# Substitutions in a nanobody designed against a bacterial nucleotidyl transferase domain protein

The target was a bacterial polymerase nucleotidyl transferase domain-containing protein: MDIEIYLKEAVRRIIEKFNPEKIILFGSYAYGQPTADSDMDLMVIMNTEEKPHKRAVPLRKALKGIGIPKDIIVKTPEEFDRFKNIVGTVIYPAAHKGKVLYERR

The starting binder was a nanobody, numbered sequentially along the chain: QLQLVESGGGLVQAGGSLRLSCTASGFTLFMGWFRQGPGKEREFVASINTVGGPTYYADSVKGRFTISRDNAKNTLYLQMNSLKSEDTAVYYCAATTTLRSYPMTRLSDFDYWGKGTRVTVSS

The predicted pose of the binder on its target:
């Protein structure tokens, strides 16, 4: 599946509404073999006061209507820095094999 | 790897017009034009978001140059009007797949570069 249009729109909305520090494409579209059923896997690095399992809710709402299955994971900058070199975390492959789509200066 | 191929350069009289094109072989989030005149450093000309966001121009080209993009053809354009001898340069297409905080006008903001197309403006 050609995800370029969907990816561009997702990145635009996330930057506009959430002012993240970084957006990373991970999973099969970044370093695997995507299929028609594959998710667009995005890790969004941003400050947040929410509990981990509730963080992605406003992002998924903002991305409603984008016509591709999406998997959104939100991490704080401190969590990302802390776990980026720990094998076995979801952060590790995102940090080492992911494609950085946005990075605040 | 993403490839950028420029075309449209040539010899043109001062006051004339020229349109540069750059075709990208893949995904981009921001694209731009830079130029390098004889004995000068590469300098910013114009840049554009590939999803309809902001555009930027160097002060020296504002009102004379227009950057645009055809997303269906994955092609960047630079329309150059009212050309001056100081516009003589090699023009480079630039692109990135990583956005940075705006404005996107620095050499370090772009990761991929074309080979360039020469524009010569004669008096």
């Amino acid at each position: 599946m050609d995800i370029e249009i969907y990816l561009k729109e997702a990145v635009r909305r996330i930057i506009e509404k959430f002012n993240p520090e970084k957006i990373i494409l991970f999973g099969s579209y970044a370093y695997g073999q995507p299929t028609a059923d594959s998710d667009m896997d995005l890790m969004v690095i941003m400050n947040t006061e929410e509990k981990p399992h509730k963080r992605a809710v406003p992002l998924r709402k903002a991305l409603k209507g984008i016509g591709i299955p999406k998997d959104i994971i939100v991490k704080t900058p401190e969590e990302f820095d802390r776990f980026k070199n720990i094998v076995g975390t979801v952060i590790y492959p995102a940090a080492h094999k992911g494609k950085v789509l946005y990075e605040r200066r | 790897q993403l490839q950028l191929v420029e075309s449209g350069g040539g010899l043109v009289q001062a006051g004339g017009s020229l349109r540069l094109s750059c075709t990208a072989s893949g995904f981009t989030l921001f694209m731009g034009w830079f130029r390098q005149g004889p004995g000068k450093e590469r300098e910013f000309v114009a840049s554009i978001n590939t999803v309809g966001g902001p555009t930027y121009y160097a002060d020296s080209v504002k009102g004379r140059f227009t950057i645009s993009r055809d997303n269906a053809k994955n092609t960047l354009y630079l329309q150059m009007n009212s050309l001056k001898s100081e516009d003589t340069a090699v023009y480079y297409c630039a692109a990135t797949t990583t956005l940075r905080s705006y404005p996107m006008t620095r050499l370090s903001d772009f990761d991929y570069w074309g080979k360039g197309t020469r524009v010569t403006v004669s008096s």

All structures and binding outcomes were predicted by computation, and none was measured.

(1) Leu99→Pro with Ser101→Tyr was expected to weaken binding greatly. Binder Leu99 had formed backbone hydrogen bonds with target Leu101 and Glu103, and binder Ser101 had bonded to target Arg105. The candidate could not be placed reliably on the target. Proline lacks an amide hydrogen and may have disrupted the backbone pairing, although the two substitutions were not separated.

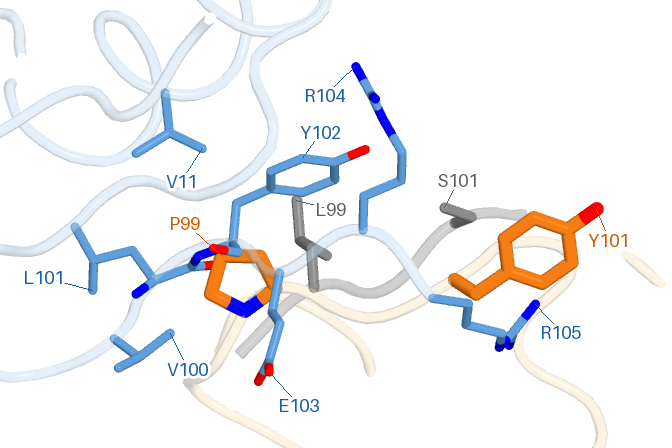
Leu99→Pro and Ser101→Tyr overlaid on the parent pose, with old side chains in gray, new ones in orange and target residues, including Leu101, Glu103 and Arg105, in blue. Throughout, dashed lines are the polar contacts of just the one model drawn; a bond that most other predictions lack is treated as absent in the text.

(2) The predicted effect of Gly52→Phe on binding was strongly positive. Glycine had made no stable contact, whereas the ring lay against target helix residues Arg12, Ile15 and Glu16, probably burying their nonpolar surfaces. Binder Val51 also reached target Arg12, and binder Arg100 gained a salt bridge to target Glu103, while a few other contacts lapsed. This candidate became the parent sequence.

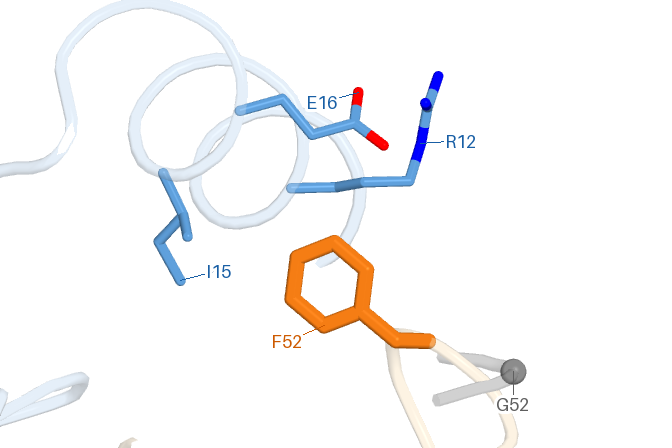
Gly52→Phe beside target Arg12, Ile15 and Glu16, with the earlier binder overlaid on the new pose.

(3) Once Thr97→Tyr and Arg100→Tyr were made, the modelled interaction was severely undermined. Binder Thr97 had only grazed target Lys99, Val100 and Leu101, while binder Arg100 had supplied the salt bridge to target Glu103. No dependable pose emerged, so added bulk and lost charge both remained possible causes.

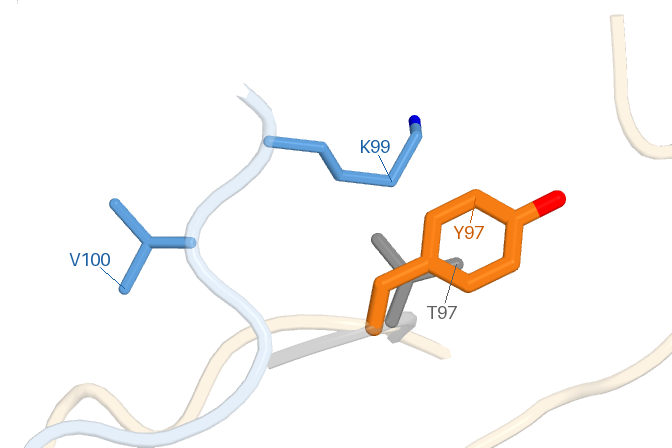
Thr97→Tyr overlaid on the parent pose near target Lys99 and Val100.

(4) In a word, the prediction for Leu29→Val with Thr97→Trp was neutral. The shorter valine gave up packing against target Lys8 and scarcely reached target Leu101, while tryptophan settled against target Lys99. Loss and gain may have roughly cancelled, and the parent sequence was retained.

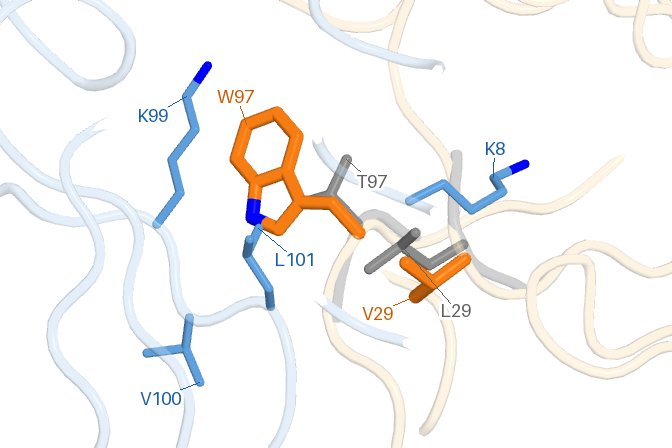
Leu29→Val and Thr97→Trp with target Lys8, Lys99, Val100 and Leu101.

(5) The binder was modified through Leu29→Tyr, Arg100→Asn and Ser101→Val, and its predicted affinity fell sharply. The original residues had contacted target Lys8, Leu101 and the stretch from Tyr102 to Arg105. Asparagine could not preserve the salt bridge, nor valine the hydrogen bond from serine's hydroxyl, but without a reliable pose the cause was unresolved.

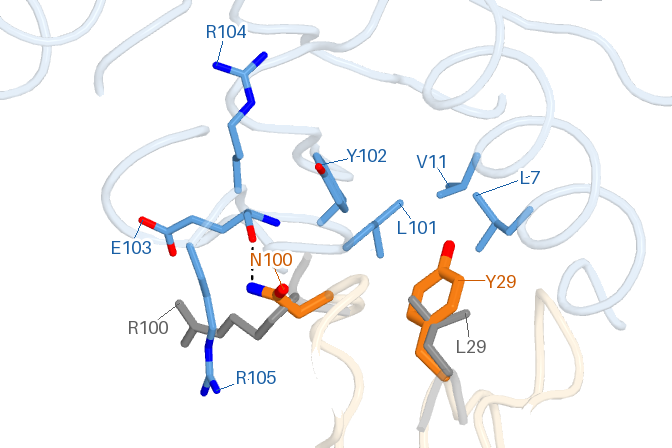
Leu29→Tyr and Arg100→Asn with target Leu7, Val11, Leu101 and Glu103.

(6) Under Phe27→Asn and Arg100→Glu, computed affinity went down steeply. Binder Phe27 had rested against target Glu4 and Leu7. The candidate's placement was uncertain, but removing that ring and putting a negative charge near target Glu103 could both have contributed.

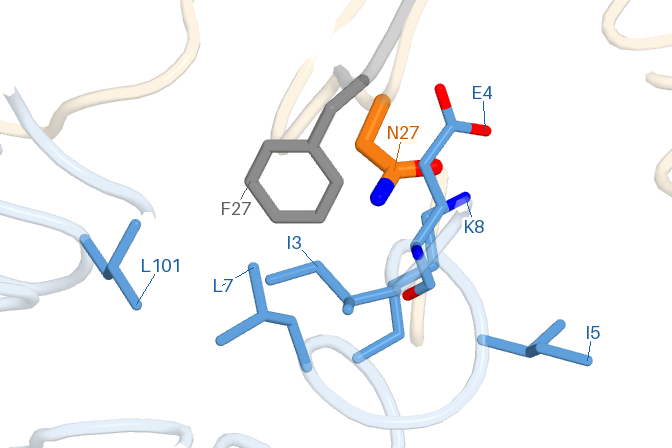
Phe27→Asn overlaid on the parent pose near target Glu4, Leu7 and Lys8.

(7) Leu99→Val alone was expected to weaken binding greatly. Leucine had packed against target Tyr102 while its backbone paired with target Leu101 and Glu103, and valine yielded no convincing pose. Since valine can form the same backbone bonds, the result suggested that leucine's length and shape mattered.

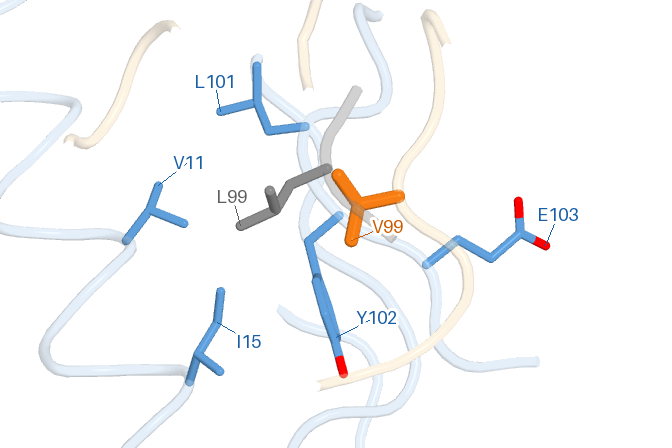
Leu99→Val with target Val11, Ile15 and Tyr102.

(8) The predicted effect of Thr50→Leu, Arg100→Tyr and Tyr102→Arg together was positive. A hydrogen bond to target Lys8 and the salt bridge to target Glu103 were lost. In exchange, binder Tyr100 packed against target Glu103 and Arg105, binder Arg102 paired backbones with target Arg105 despite their like charges, and binder Ser101 did the same with target Glu103. The extended pairing may have outweighed the losses. All three substitutions entered the parent sequence.

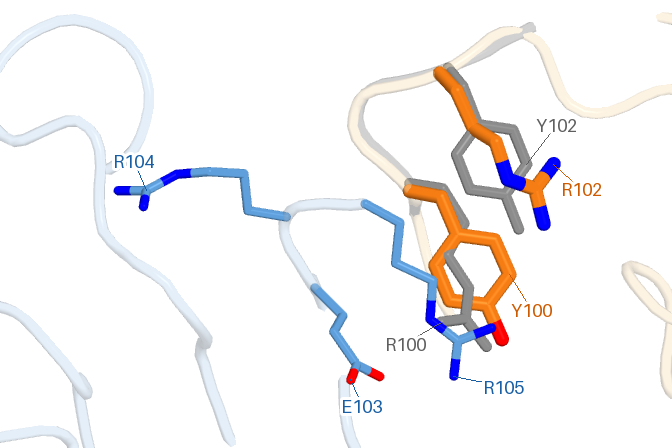
Arg100→Tyr and Tyr102→Arg with target Glu103, Arg104 and Arg105.

(9) Once Thr28→Gln, Leu99→Phe and Ser101→His were introduced, the modelled interaction was greatly weakened. Binder Gln28 made only glancing contacts. Binder Phe99 kept its backbone bonds and reached target Val11 and Ile15, while binder His101 traded a hydrogen bond to target Arg105 for one to target Tyr102. A bond from binder Phe27 to target Glu4 also disappeared, but these mixed changes did not explain so large a decline.

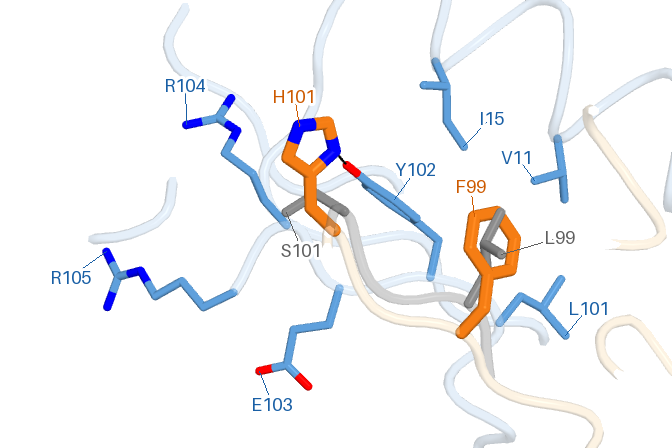
Leu99→Phe and Ser101→His with target Val11, Ile15, Tyr102 and Arg104.

(10) Put briefly, Phe27→Leu with Arg102→Lys was predicted to be worse. Leucine preserved the contacts with target Glu4, Leu7 and Lys8, whereas lysine lost the backbone bond and packing with target Arg105. This pointed toward binder position 102 without isolating it.

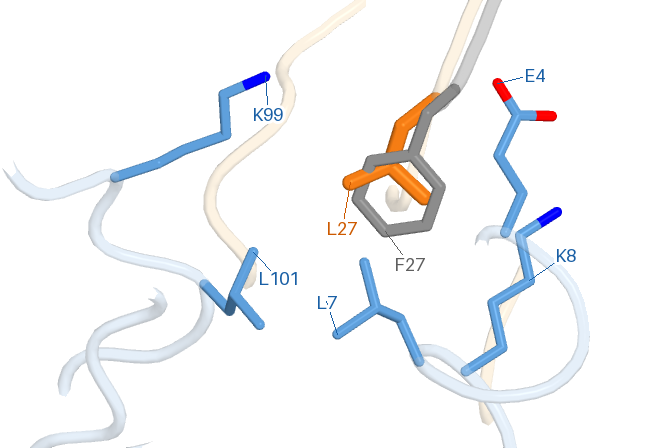
Phe27→Leu with target Glu4, Leu7 and Lys8.

(11) With the binder altered through Thr97→Pro, Tyr100→Phe and Met104→Val, expected affinity fell markedly. Proline packed against target Lys99, but phenylalanine lost contact with target Arg105, and binder Ser101 no longer lay against target Tyr102. Binder position 104 had no lasting contact before or after. The missing hydroxyl or a loop constrained by proline could have been responsible.

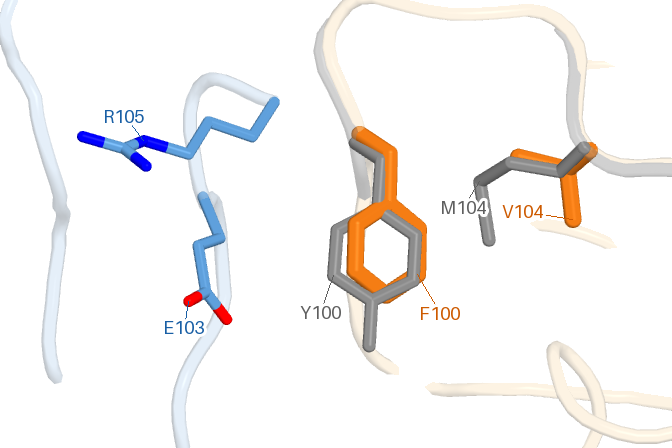
Tyr100→Phe and Met104→Val with target Glu103 and Arg105.

(12) Under Phe27→Leu and Met104→Gln, predicted affinity went up. Leucine kept its contacts with target Glu4 and Lys8, though not Leu7, and glutamine, like methionine, had no consistent target partner. Hydrogen bonds appeared from the backbone of binder Thr28 to target Lys8 and from binder Tyr100 to target Arg105, so the benefit may have been indirect. Both substitutions joined the parent sequence, and the result further implicated Arg102→Lys in candidate 10.

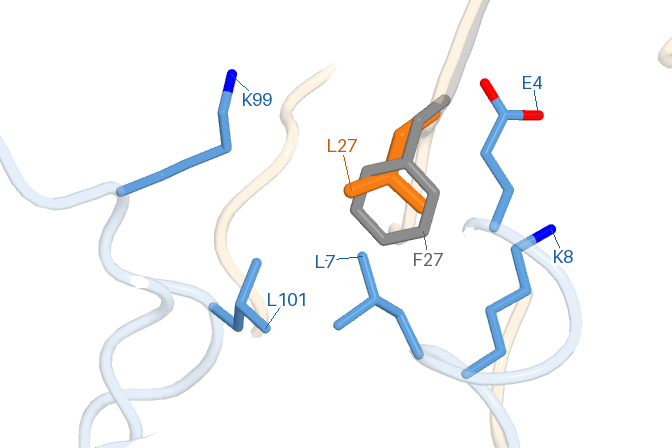
Phe27→Leu among target Glu4, Leu7, Lys8 and Leu101.

(13) Gly26→His, Thr98→Leu and Tyr100→Asp were together expected to weaken binding severely. Histidine, like glycine, merely brushed target Glu4. Leucine added packing against target Tyr102 but lost threonine's hydrogen bond to the backbone of target Val100. Aspartate lost the bond to target Arg105 and the contact with target Glu103, which may have repelled it. Backbone pairing between binder Ser101 and target Glu103 also lapsed.

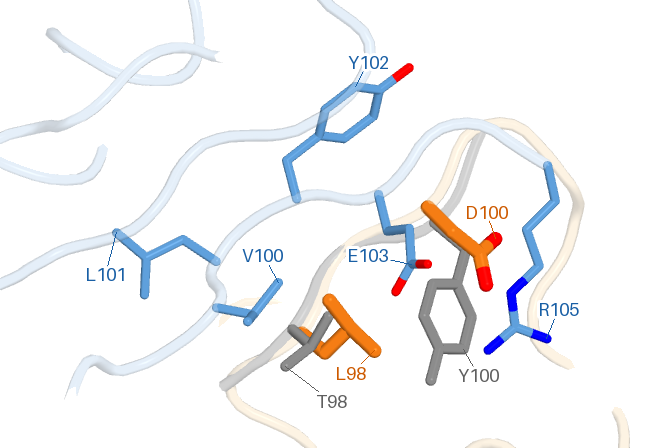
Thr98→Leu and Tyr100→Asp with target Val100, Tyr102, Glu103 and Arg105.

(14) The computed effect of Leu50→Ile with Tyr100→Thr on binding was negative. Isoleucine made fuller contact with target Lys8, but binder Thr28 and Leu29 lost interactions with that residue. Threonine still touched target Arg105, without tyrosine's hydrogen bond or its packing against target Glu103. Either set of losses could have accounted for the decline.

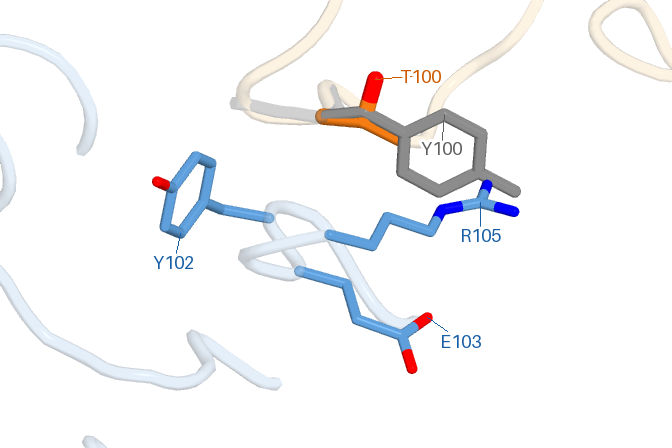
Tyr100→Thr with target Tyr102, Glu103 and Arg105.

(15) Once Leu27→Gln and Phe52→Tyr were made, the predicted interaction was badly undermined. Glutamine lost the backbone bond to target Glu4 and the packing against target Lys8, while tyrosine retained target Arg12 and Ile15 but not Glu16. Added polarity may have suited one or both sites poorly, and renewed contacts between binder Arg102 and target Arg105 did not compensate.

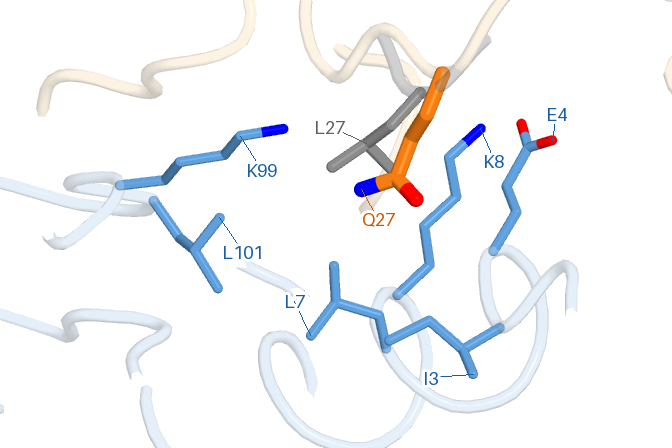
Leu27→Gln with target Glu4, Leu7 and Lys8.

(16) In short, Thr98→Phe was predicted to be far worse. The ring packed against target Val100 and Glu103 but could not reproduce the hydrogen bond to the backbone of target Val100. Together with candidate 13, this single substitution suggested that threonine's small, hydroxyl-bearing side chain was worth more than extra nonpolar contact.

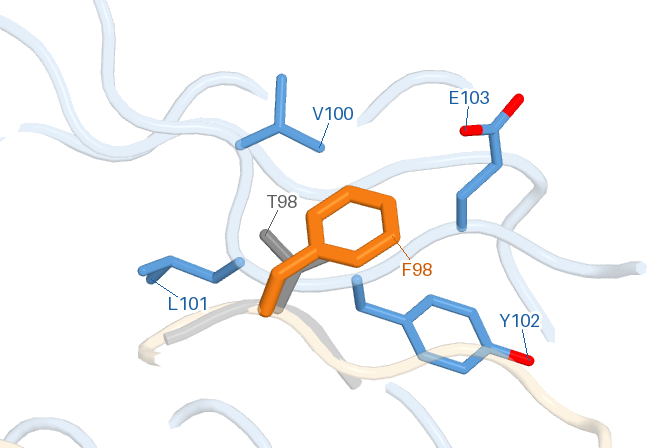
Thr98→Phe with target Val100, Tyr102 and Glu103.

The best design was candidate 12, which carried Phe27→Leu, Thr50→Leu, Gly52→Phe, Arg100→Tyr, Tyr102→Arg and Met104→Gln. Its interface was modelled with confidence, and it was predicted to bind far better than the starting nanobody.

Its sequence was: QLQLVESGGGLVQAGGSLRLSCTASGLTLFMGWFRQGPGKEREFVASINLVFGPTYYADSVKGRFTISRDNAKNTLYLQMNSLKSEDTAVYYCAATTTLYSRPQTRLSDFDYWGKGTRVTVSS

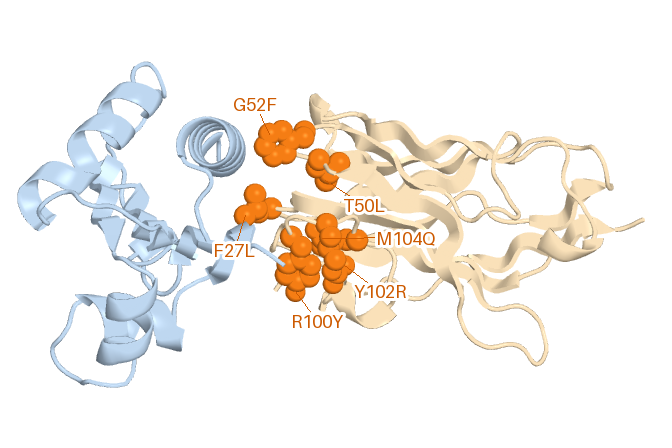
The final complex, with the target in pale blue, the binder in pale orange and side chains differing from the start as orange spheres.

Against the target helix, the predictions favored nonpolar binder side chains. Phenylalanine at position 52, covering target Arg12, Ile15 and Glu16, gave the only gain traced to one substitution. Leucine or phenylalanine suited binder position 27 beside target Glu4 and Lys8, and binder Leu29 bridged target Lys8 and Leu101.

Along the target strand and tail, from Val100 to Arg105, the predictions favored backbone pairing supported by particular binder side chains: threonine at 98 for its hydrogen bond, leucine at 99 for its fit, tyrosine at 100 to span target Glu103 and Arg105, and a small, polar serine at 101. Binder Leu50, Arg102 and Gln104 arrived only in combinations and made little or no final contact, so their individual value remained uncertain. The clearest things to avoid in the binder were phenylalanine at 98 and valine at 99. Combined substitutions also argued against polar residues at 27, acidic ones at 100, and proline or phenylalanine at 99.